Designing a nanobody against acylphosphatase

The target, acylphosphatase: MRAHVIFEGLVQGVFFRANAQRFAQNHGLTGWVRNMPDGRVEAVFEGDEGSVDDAIEWCSNKQPHARVDRSTVDRSEPTGEYGDFSITH

The starting binder, a 118-residue nanobody: QVQLVESGGGLVQAGGSLRLSCAASGSISTFSAMGWYRQAPGKERELVAAINLNIGYIYYADSVKGRFTISRDNAKNTVYLQMNSLKPEDTAVYYCAAEDNRRNEDYWGQGTQVTVSS

The predicted pose of the binder on its target:
């Protein structure tokens, strides 16, 4: 499973990227997360379908330090291009 | 290039207080948040308190609400964690952390030990 996700709300300046990375690494996910210039957070998660869905749910609803007002998810076939889960620009 | 230096840790009796400081230096103009994590022996690191440097939003973990206060000075290069009513469960290494909007990594201090005796 590959998911491209855009998170909107109070998502920057709250350590969103660091906590998303830790969750993804602990659940065997690869991909990346970044802060967008417009204040949103963008992520790609690749891995087991259940783990990808858990990461989206956790980032959206179970991070107590952020408030996600909306998430936009686009699911696709995994590319296998990522070796880890990184914070990018 | 970026350096975060914690101070103020130590040994204190339960019910006591400590104030941690974190001084940031270097290329810090793009920091979006600063905060404090802690890690107790055998546990994962947890975010304890954070402040958004752009809008002033403050977060506290439930375990410290009402006891800990995060603040910053006018220069925005130092943050403090006032820790009151300390419990043995607060014993941990406390790490200052910074989130940077324009870089692909967060920054961490060396850590300062806080030990709360019962």
């Amino acid at each position: 499973m590959r998911a491209h996700v855009i998170f909107e709300g109070l998502v920057q300046g709250v350590f969103f990227r660091a906590n998303a990375q830790r969750f993804a690494q602990n659940h065997g996910l690869t991909g990346w997360v970044r802060n967008m210039p417009d204040g949103r957070v963008e992520a790609v998660f690749e891995g087991d379908e259940g783990s990808v869905d858990d990461a989206i749910e956790w980032c959206s609803n179970k991070q107590p330090h952020a408030r996600v007002d909306r998430s936009t998810v686009d699911r696709s076939e995994p590319t296998g291009e990522y070796g880890d889960f990184s914070i990018t620009h | 290039q970026v350096q975060l230096v914690e101070s103020g840790g130590g040994l204190v009796q339960a019910g006591g207080s400590l104030r941690l400081s974190c001084a940031a230096s270097g290329s810090i103009s793009t920091f979006s948040a600063m905060g404090w994590y802690r890690q107790a022996p055998g546990k994962e690191r947890e975010l304890v308190a954070a402040i958004n440097l752009n809008i002033g939003y403050i977060y506290y973990a439930d375990s410290v609400k009402g006891r800990f206060t995060i603040s910053r000075d006018n220069a925005k290069n130092t943050v403090y964690l006032q820790m009151n009513s300390l419990k043995p469960e607060d014993t941990a290494v406390y790490y200052c952390a910074a989130e940077d909007n324009r870089r692909n990594e967060d920054y961490w201090g060396q850590g300062t030990q806080v030990t709360v005796s019962s």

The site includes the target's loop from Q12 to F15, the helix that follows with R17, N19 and R22, strand residues L10 and N35, and loop residues P64, H65, T88 and H89. At the start, binder residues A33, Y37, L47, A50, A97 and E99 surround target F15. CDR2 reaches the target's L10, Q12 and H65, while CDR3 meets its R17, N35 and C-terminal end.

Every structure and binding outcome here is computed, and nothing has been measured. Numbering runs sequentially along each chain, without an antibody scheme. Each step makes substitutions in the parent, the best binder so far, and is compared with it.

The first step, N52E with E105R, is predicted to impair binding severely. In the parent, N52 of CDR2 lies against target G13 and hydrogen-bonds to the backbone of target Q12, while E105 only grazes target I87. The variant cannot be placed reliably, so its contacts are unknown. Glutamate is longer than asparagine and lacks its amide donor, which may spoil the backbone bond, though the charge reversal at 105 could also contribute.

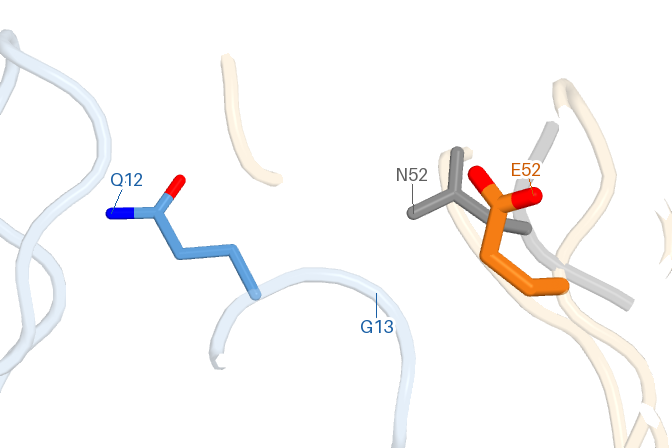
N52E beside target Q12 and G13, with the old side chain gray, the new one orange and target residues blue. Only one of the repeated predictions is pictured each time, with dashes for its possible hydrogen bonds; the description keeps to bonds found in a majority of the models.

N101S and R103K, both in CDR3, are together predicted to improve binding. N101 hydrogen-bonds to target N35, and the smaller serine does so through its own backbone. Lysine keeps the positive charge at 103 and the backbone bond to target R17. Elsewhere, E44 loses its salt bridge to target R22, L47 leaves target F15, and E99 loses its bond to the target V14 backbone. These contacts do not explain the gain. Both substitutions pass into the new parent.

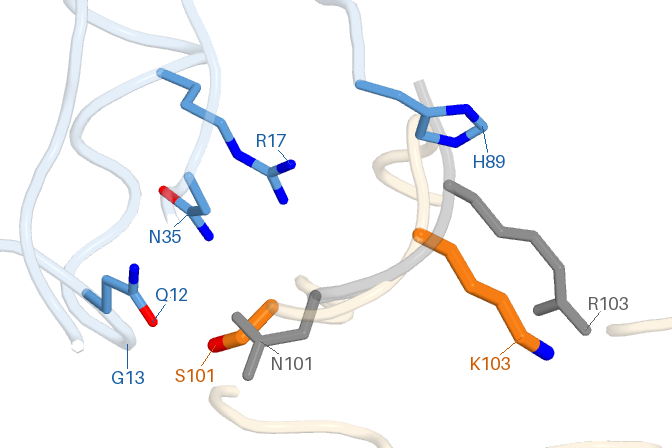
N101S and R103K with target Q12, G13, R17, N35 and H89.

Next come F31L and Y57K, which are predicted to improve binding. Neither residue at CDR1 position 31 holds a steady contact. In CDR2, lysine rests against target L10 and H65 as the parent's tyrosine does, presumably using its hydrocarbon stem, although its charge comes near the like charge of target R67. Binder I55 now meets target L10, and S101 and N104 gain hydrogen bonds to target N35 and R17, respectively. These additions may outweigh the repulsion. The pair is carried forward.

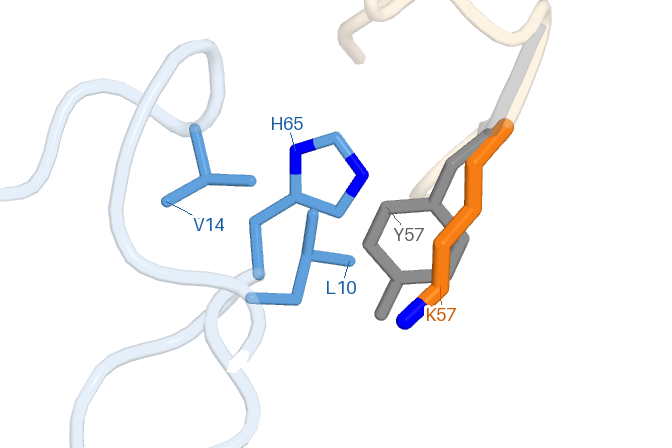
Y57K with target L10, V14 and H65.

With A97F and E99M, binding is predicted to be greatly impaired. The parent's A97 touches target F15. Its E99 hydrogen-bonds to the backbone of target G13 and F15 and forms a salt bridge with target R17. A carboxylate suits a loop that exposes backbone NH groups, and methionine can replace neither those bonds nor the charge. Phenylalanine at 97 may also crowd the target's ring. No dependable complex emerges to test either explanation, and the parent stays.

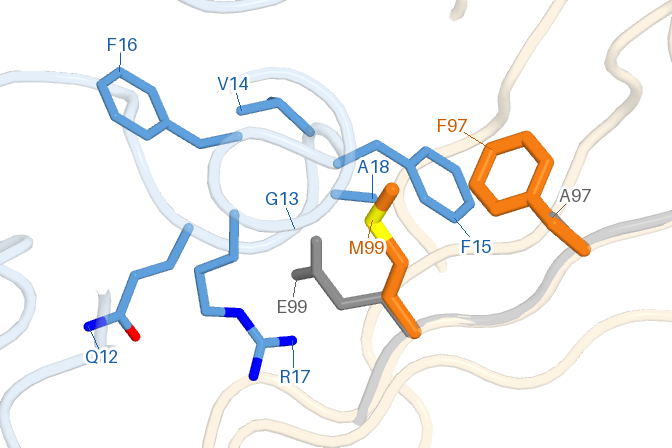
E99M and A97F, laid onto the earlier design's pose, with target residues Q12 through A18.

Combining A98G with N104R is predicted to impair binding sharply. A98 only brushes target F15, but N104 is closely engaged in this parent, hydrogen-bonding to target R17 and the target N35 backbone and nestling among target R34, T88 and H89. Arginine would bring bulk and positive charge between target arginines, while glycine could loosen the base of CDR3. Both are inferences, since the variant's position on the target is unresolved.

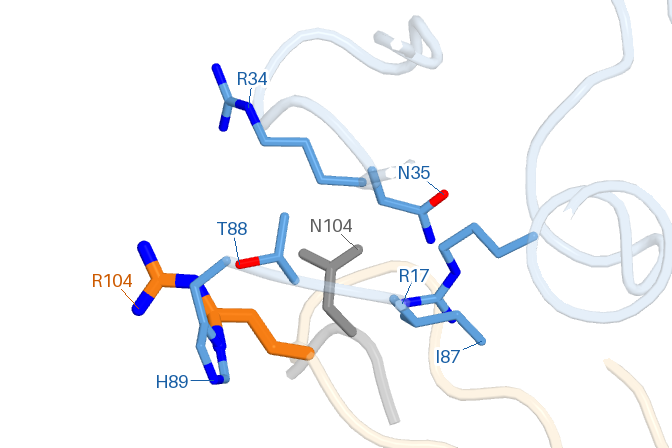
N104R with target R17, R34, N35, I87, T88 and H89.

The pairing of K57S and A98M is predicted to improve binding. Serine gives up the lysine's contact with target L10, but it hydrogen-bonds to target H65 and removes the positive charge near target R67. Methionine at 98 skims target F15 just as alanine does. The visible changes point toward position 57, although the pair does not separate the two effects. This variant becomes the parent.

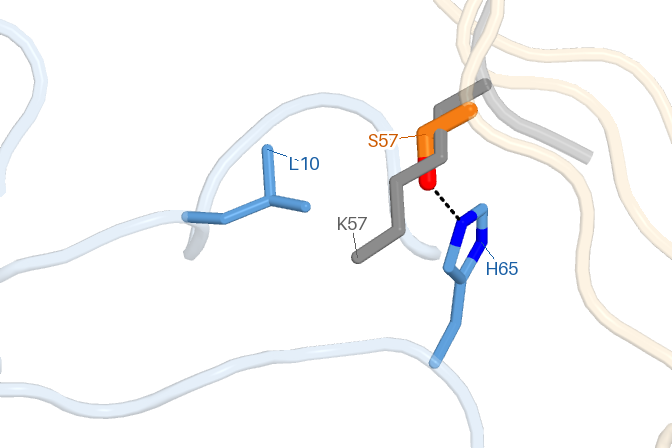
K57S with target L10 and H65.

A50T with S57Y is predicted to impair binding heavily. Threonine keeps the alanine's contact with target F15, while tyrosine trades the hydrogen bond to target H65 for contact with target L10. Binder I55 loses that same leucine, L47 shifts from target P64 to H65, and E44 loses a hydrogen bond it has formed with target N26. Tyrosine is accommodated at 57 in the starting design, so it is not excluded outright. The cost may come from the lost serine bond, the branched threonine beside target F15, or both.

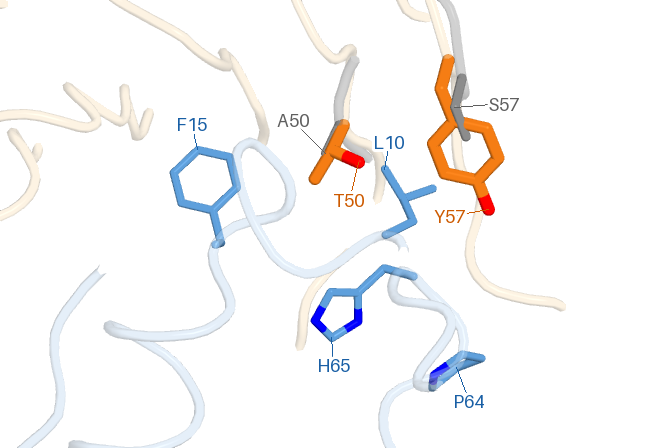
S57Y and A50T with target L10, F15, P64 and H65.

For S57P with Y59T, the prediction is strongly impaired binding. In the parent, S57 bonds to target H65 and Y59 lies against target P64 and H65. Proline has no hydroxyl and constrains the backbone, and threonine cannot offer the broad face that tyrosine presents to those rings. The pair probably weakens this whole edge of the interface, though the variant yields no trustworthy arrangement to inspect.

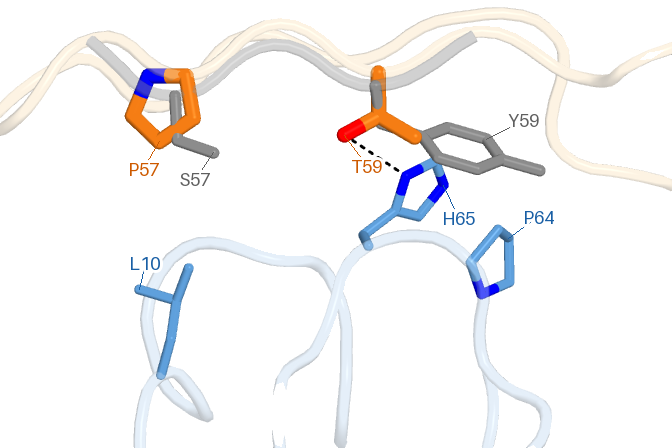
Y59T and S57P with target L10, P64 and H65.

In CDR1, S32F and M34I are predicted to impair binding drastically. The parent's S32 and M34 have only glancing contact with target G13 and F15, and the variant's placement is uncertain, so contacts explain little. Position 34 usually points into a nanobody's core. A branched residue there, or a large ring at 32, might displace the intervening A33 from the target loop.

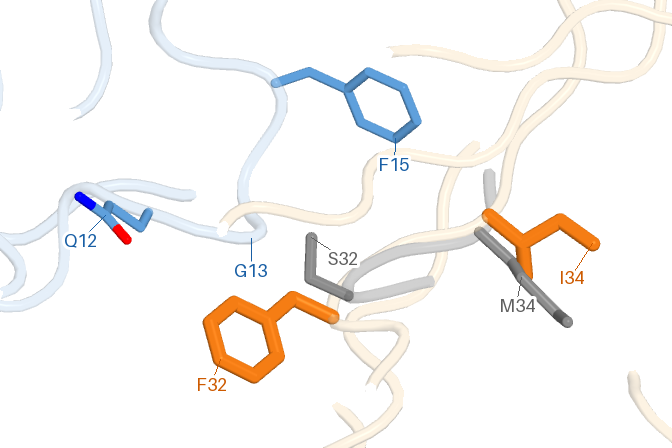
S32F and M34I with target Q12, G13 and F15.

The step to S57H and E105Y is predicted to impair binding by a wide margin. Histidine touches target L10 and lacks the serine's bond to target H65. Position 105 stays peripheral, with tyrosine grazing target R17 and I87 where glutamate grazes only R17. As in the variant carrying S57Y, I55 loses target L10, L47 moves from target P64 to H65, and E44 loses target N26. The repetition suggests that a ring at 57 unsettles this parent's fit, though losing a negative charge near target R17 may matter too.

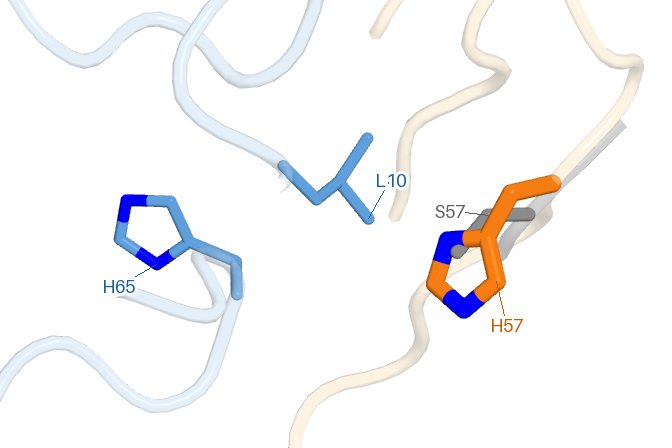
S57H with target L10 and H65.

When N52F joins S101V, binding is predicted to be much impaired. Phenylalanine finds contacts with target V14, F15 and H65, but gives up the asparagine's hydrogen bonds to the backbone of target Q12 and G13. Valine sits only loosely near target N35, without the serine's backbone bond. E99 regains a bond to target V14, yet A33, E44 and L47 lose target G13, N26 and P64, respectively. Added hydrophobic contact apparently fails to repay the lost polar fit.

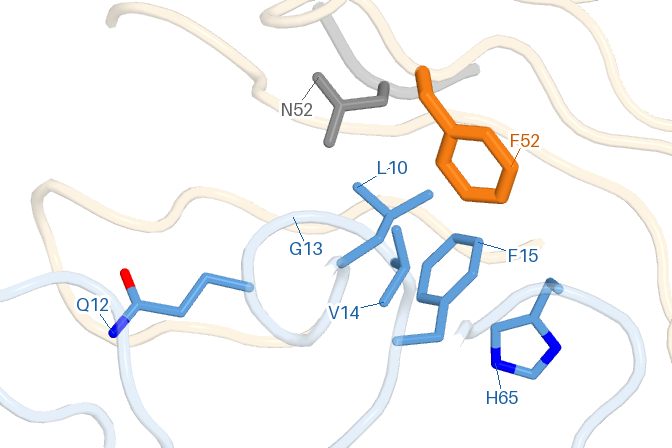
N52F with target L10, Q12, G13, V14, F15 and H65.

A33Y together with S57K is predicted to impair binding profoundly, leaving no reliable model of the complex. The parent's A33 fits against target G13 and F15, where a tyrosine probably has too little room. Lysine forfeits the serine's bond to target H65, but an earlier parent accommodates it, which makes the bulk at 33 the likelier main cause.

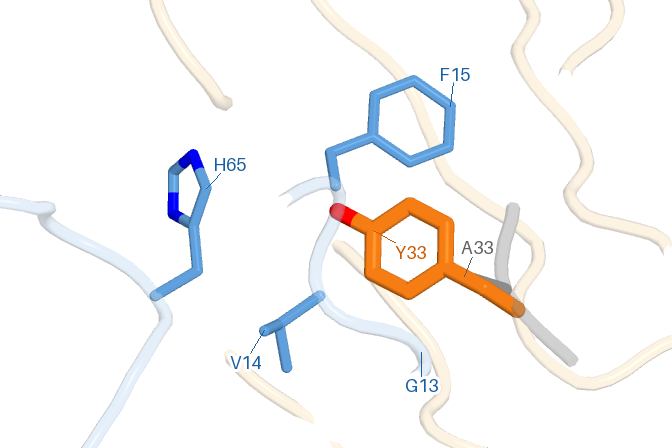
A33Y with target G13, V14, F15 and H65.

A large impairment of binding is predicted for M34N with N52G. Glycine removes the side chain that bonds to the backbone of target Q12 and G13. M34 has little contact with target F15, but a polar replacement could disturb the binder's core. The variant settles into no clear position. Charged, aromatic and minimal replacements for N52 all appear in poorly faring variants, although each has a companion substitution.

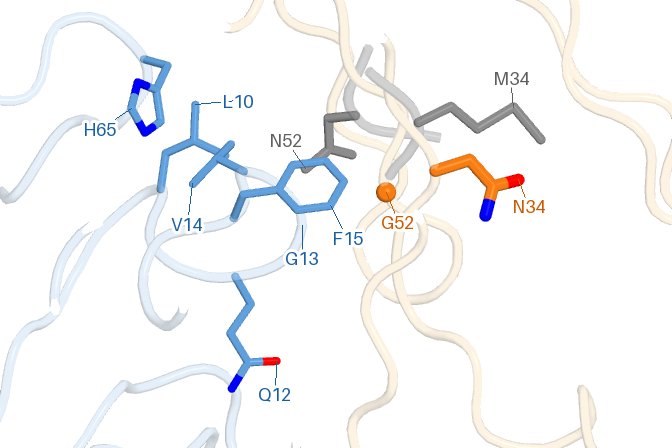
N52G and M34N with target L10, Q12, G13, V14, F15 and H65.

Introducing D100Y and E105W is predicted to impair binding substantially. Both acidic residues lie at the fringe of target R17. Y100 makes a backbone hydrogen bond to that arginine, W105 has no lasting target contact, and E44 loses its bond to target N26. Removing negative charge near an arginine may cost more than the new bond returns, since electrostatic attraction does not require close contact.

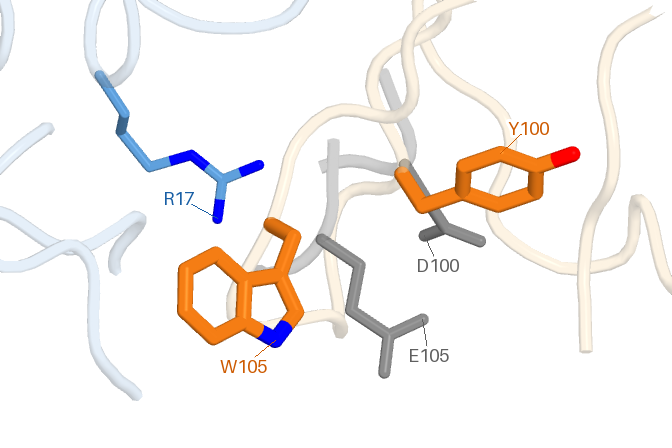
D100Y and E105W with target R17.

I55L and S101D are predicted to impair binding greatly. Isoleucine sits firmly against target L10, whereas leucine, with the same atoms branched differently, scarcely reaches it. Aspartate at 101 only brushes target Q12 and N35 and loses the serine's backbone bond to N35. As with valine, the side chain may shift the backbone out of bonding position.

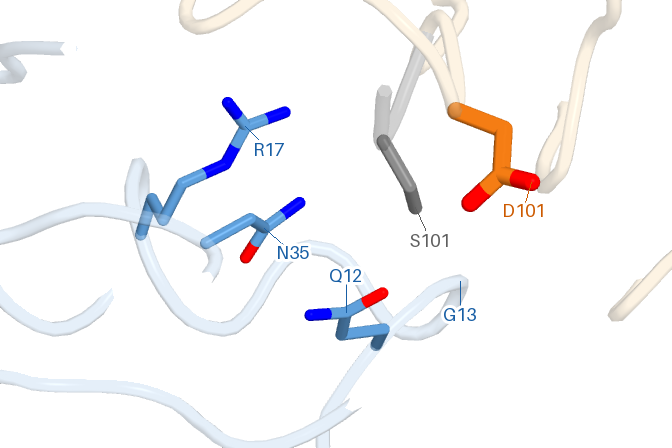
S101D with target Q12, G13, R17 and N35.

M34L with K103R is predicted to impair binding. Leucine, like methionine, is marginal to target F15. K103 has no steady contact in this parent, and arginine adds a backbone hydrogen bond to target H89, but S101 loses its bond to target N35. That exchange may be unfavorable, or leucine may alter the binder's core. The parent is retained.

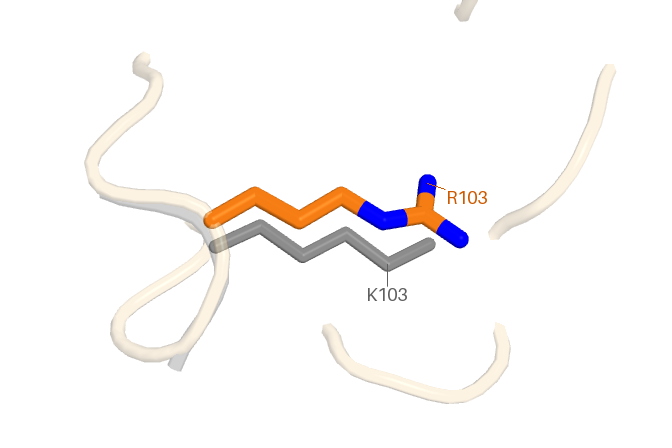
K103R, with no target residue close enough to be drawn.

The best design is therefore the one made by K57S and A98M. It differs from the start by F31L, Y57S, A98M, N101S and R103K, has a confidently modelled interface, and is predicted to bind far better.

Its sequence: QVQLVESGGGLVQAGGSLRLSCAASGSISTLSAMGWYRQAPGKERELVAAINLNIGSIYYADSVKGRFTISRDNAKNTVYLQMNSLKPEDTAVYYCAMEDSRKNEDYWGQGTQVTVSS

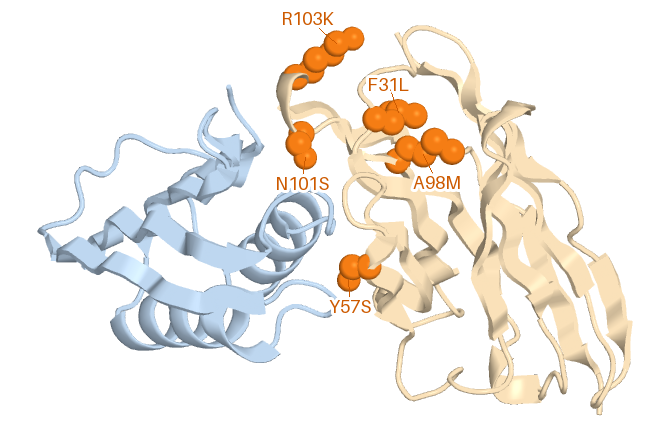
The final complex, with the target pale blue, the binder pale orange and side chains that differ from the start as orange spheres.

The predictions favor a binder that makes room for target F15, lining its pocket with small alanines at 33, 50 and 97 and a tyrosine at 37 that also bonds to target N19. The exposed backbone of that target loop calls for precise polar partners, asparagine at 52 and glutamate at 99. Alongside, the favored arrangement has isoleucine at 55 against target L10, a small hydroxyl at 57 for target H65, and L47 and aromatic Y59 against target P64.

In CDR3, the predictions favor serine at 101 with its backbone bonded to target N35, a compact neutral N104 beside target T88 and H89, and acidic residues around target R17, with D106 forming the salt bridge. They disfavor bulk around target F15, positive charge close to the target's arginines, and hydrophobic contact gained at the expense of hydrogen bonds. Because every step pairs substitutions, these preferences for individual positions remain inferences.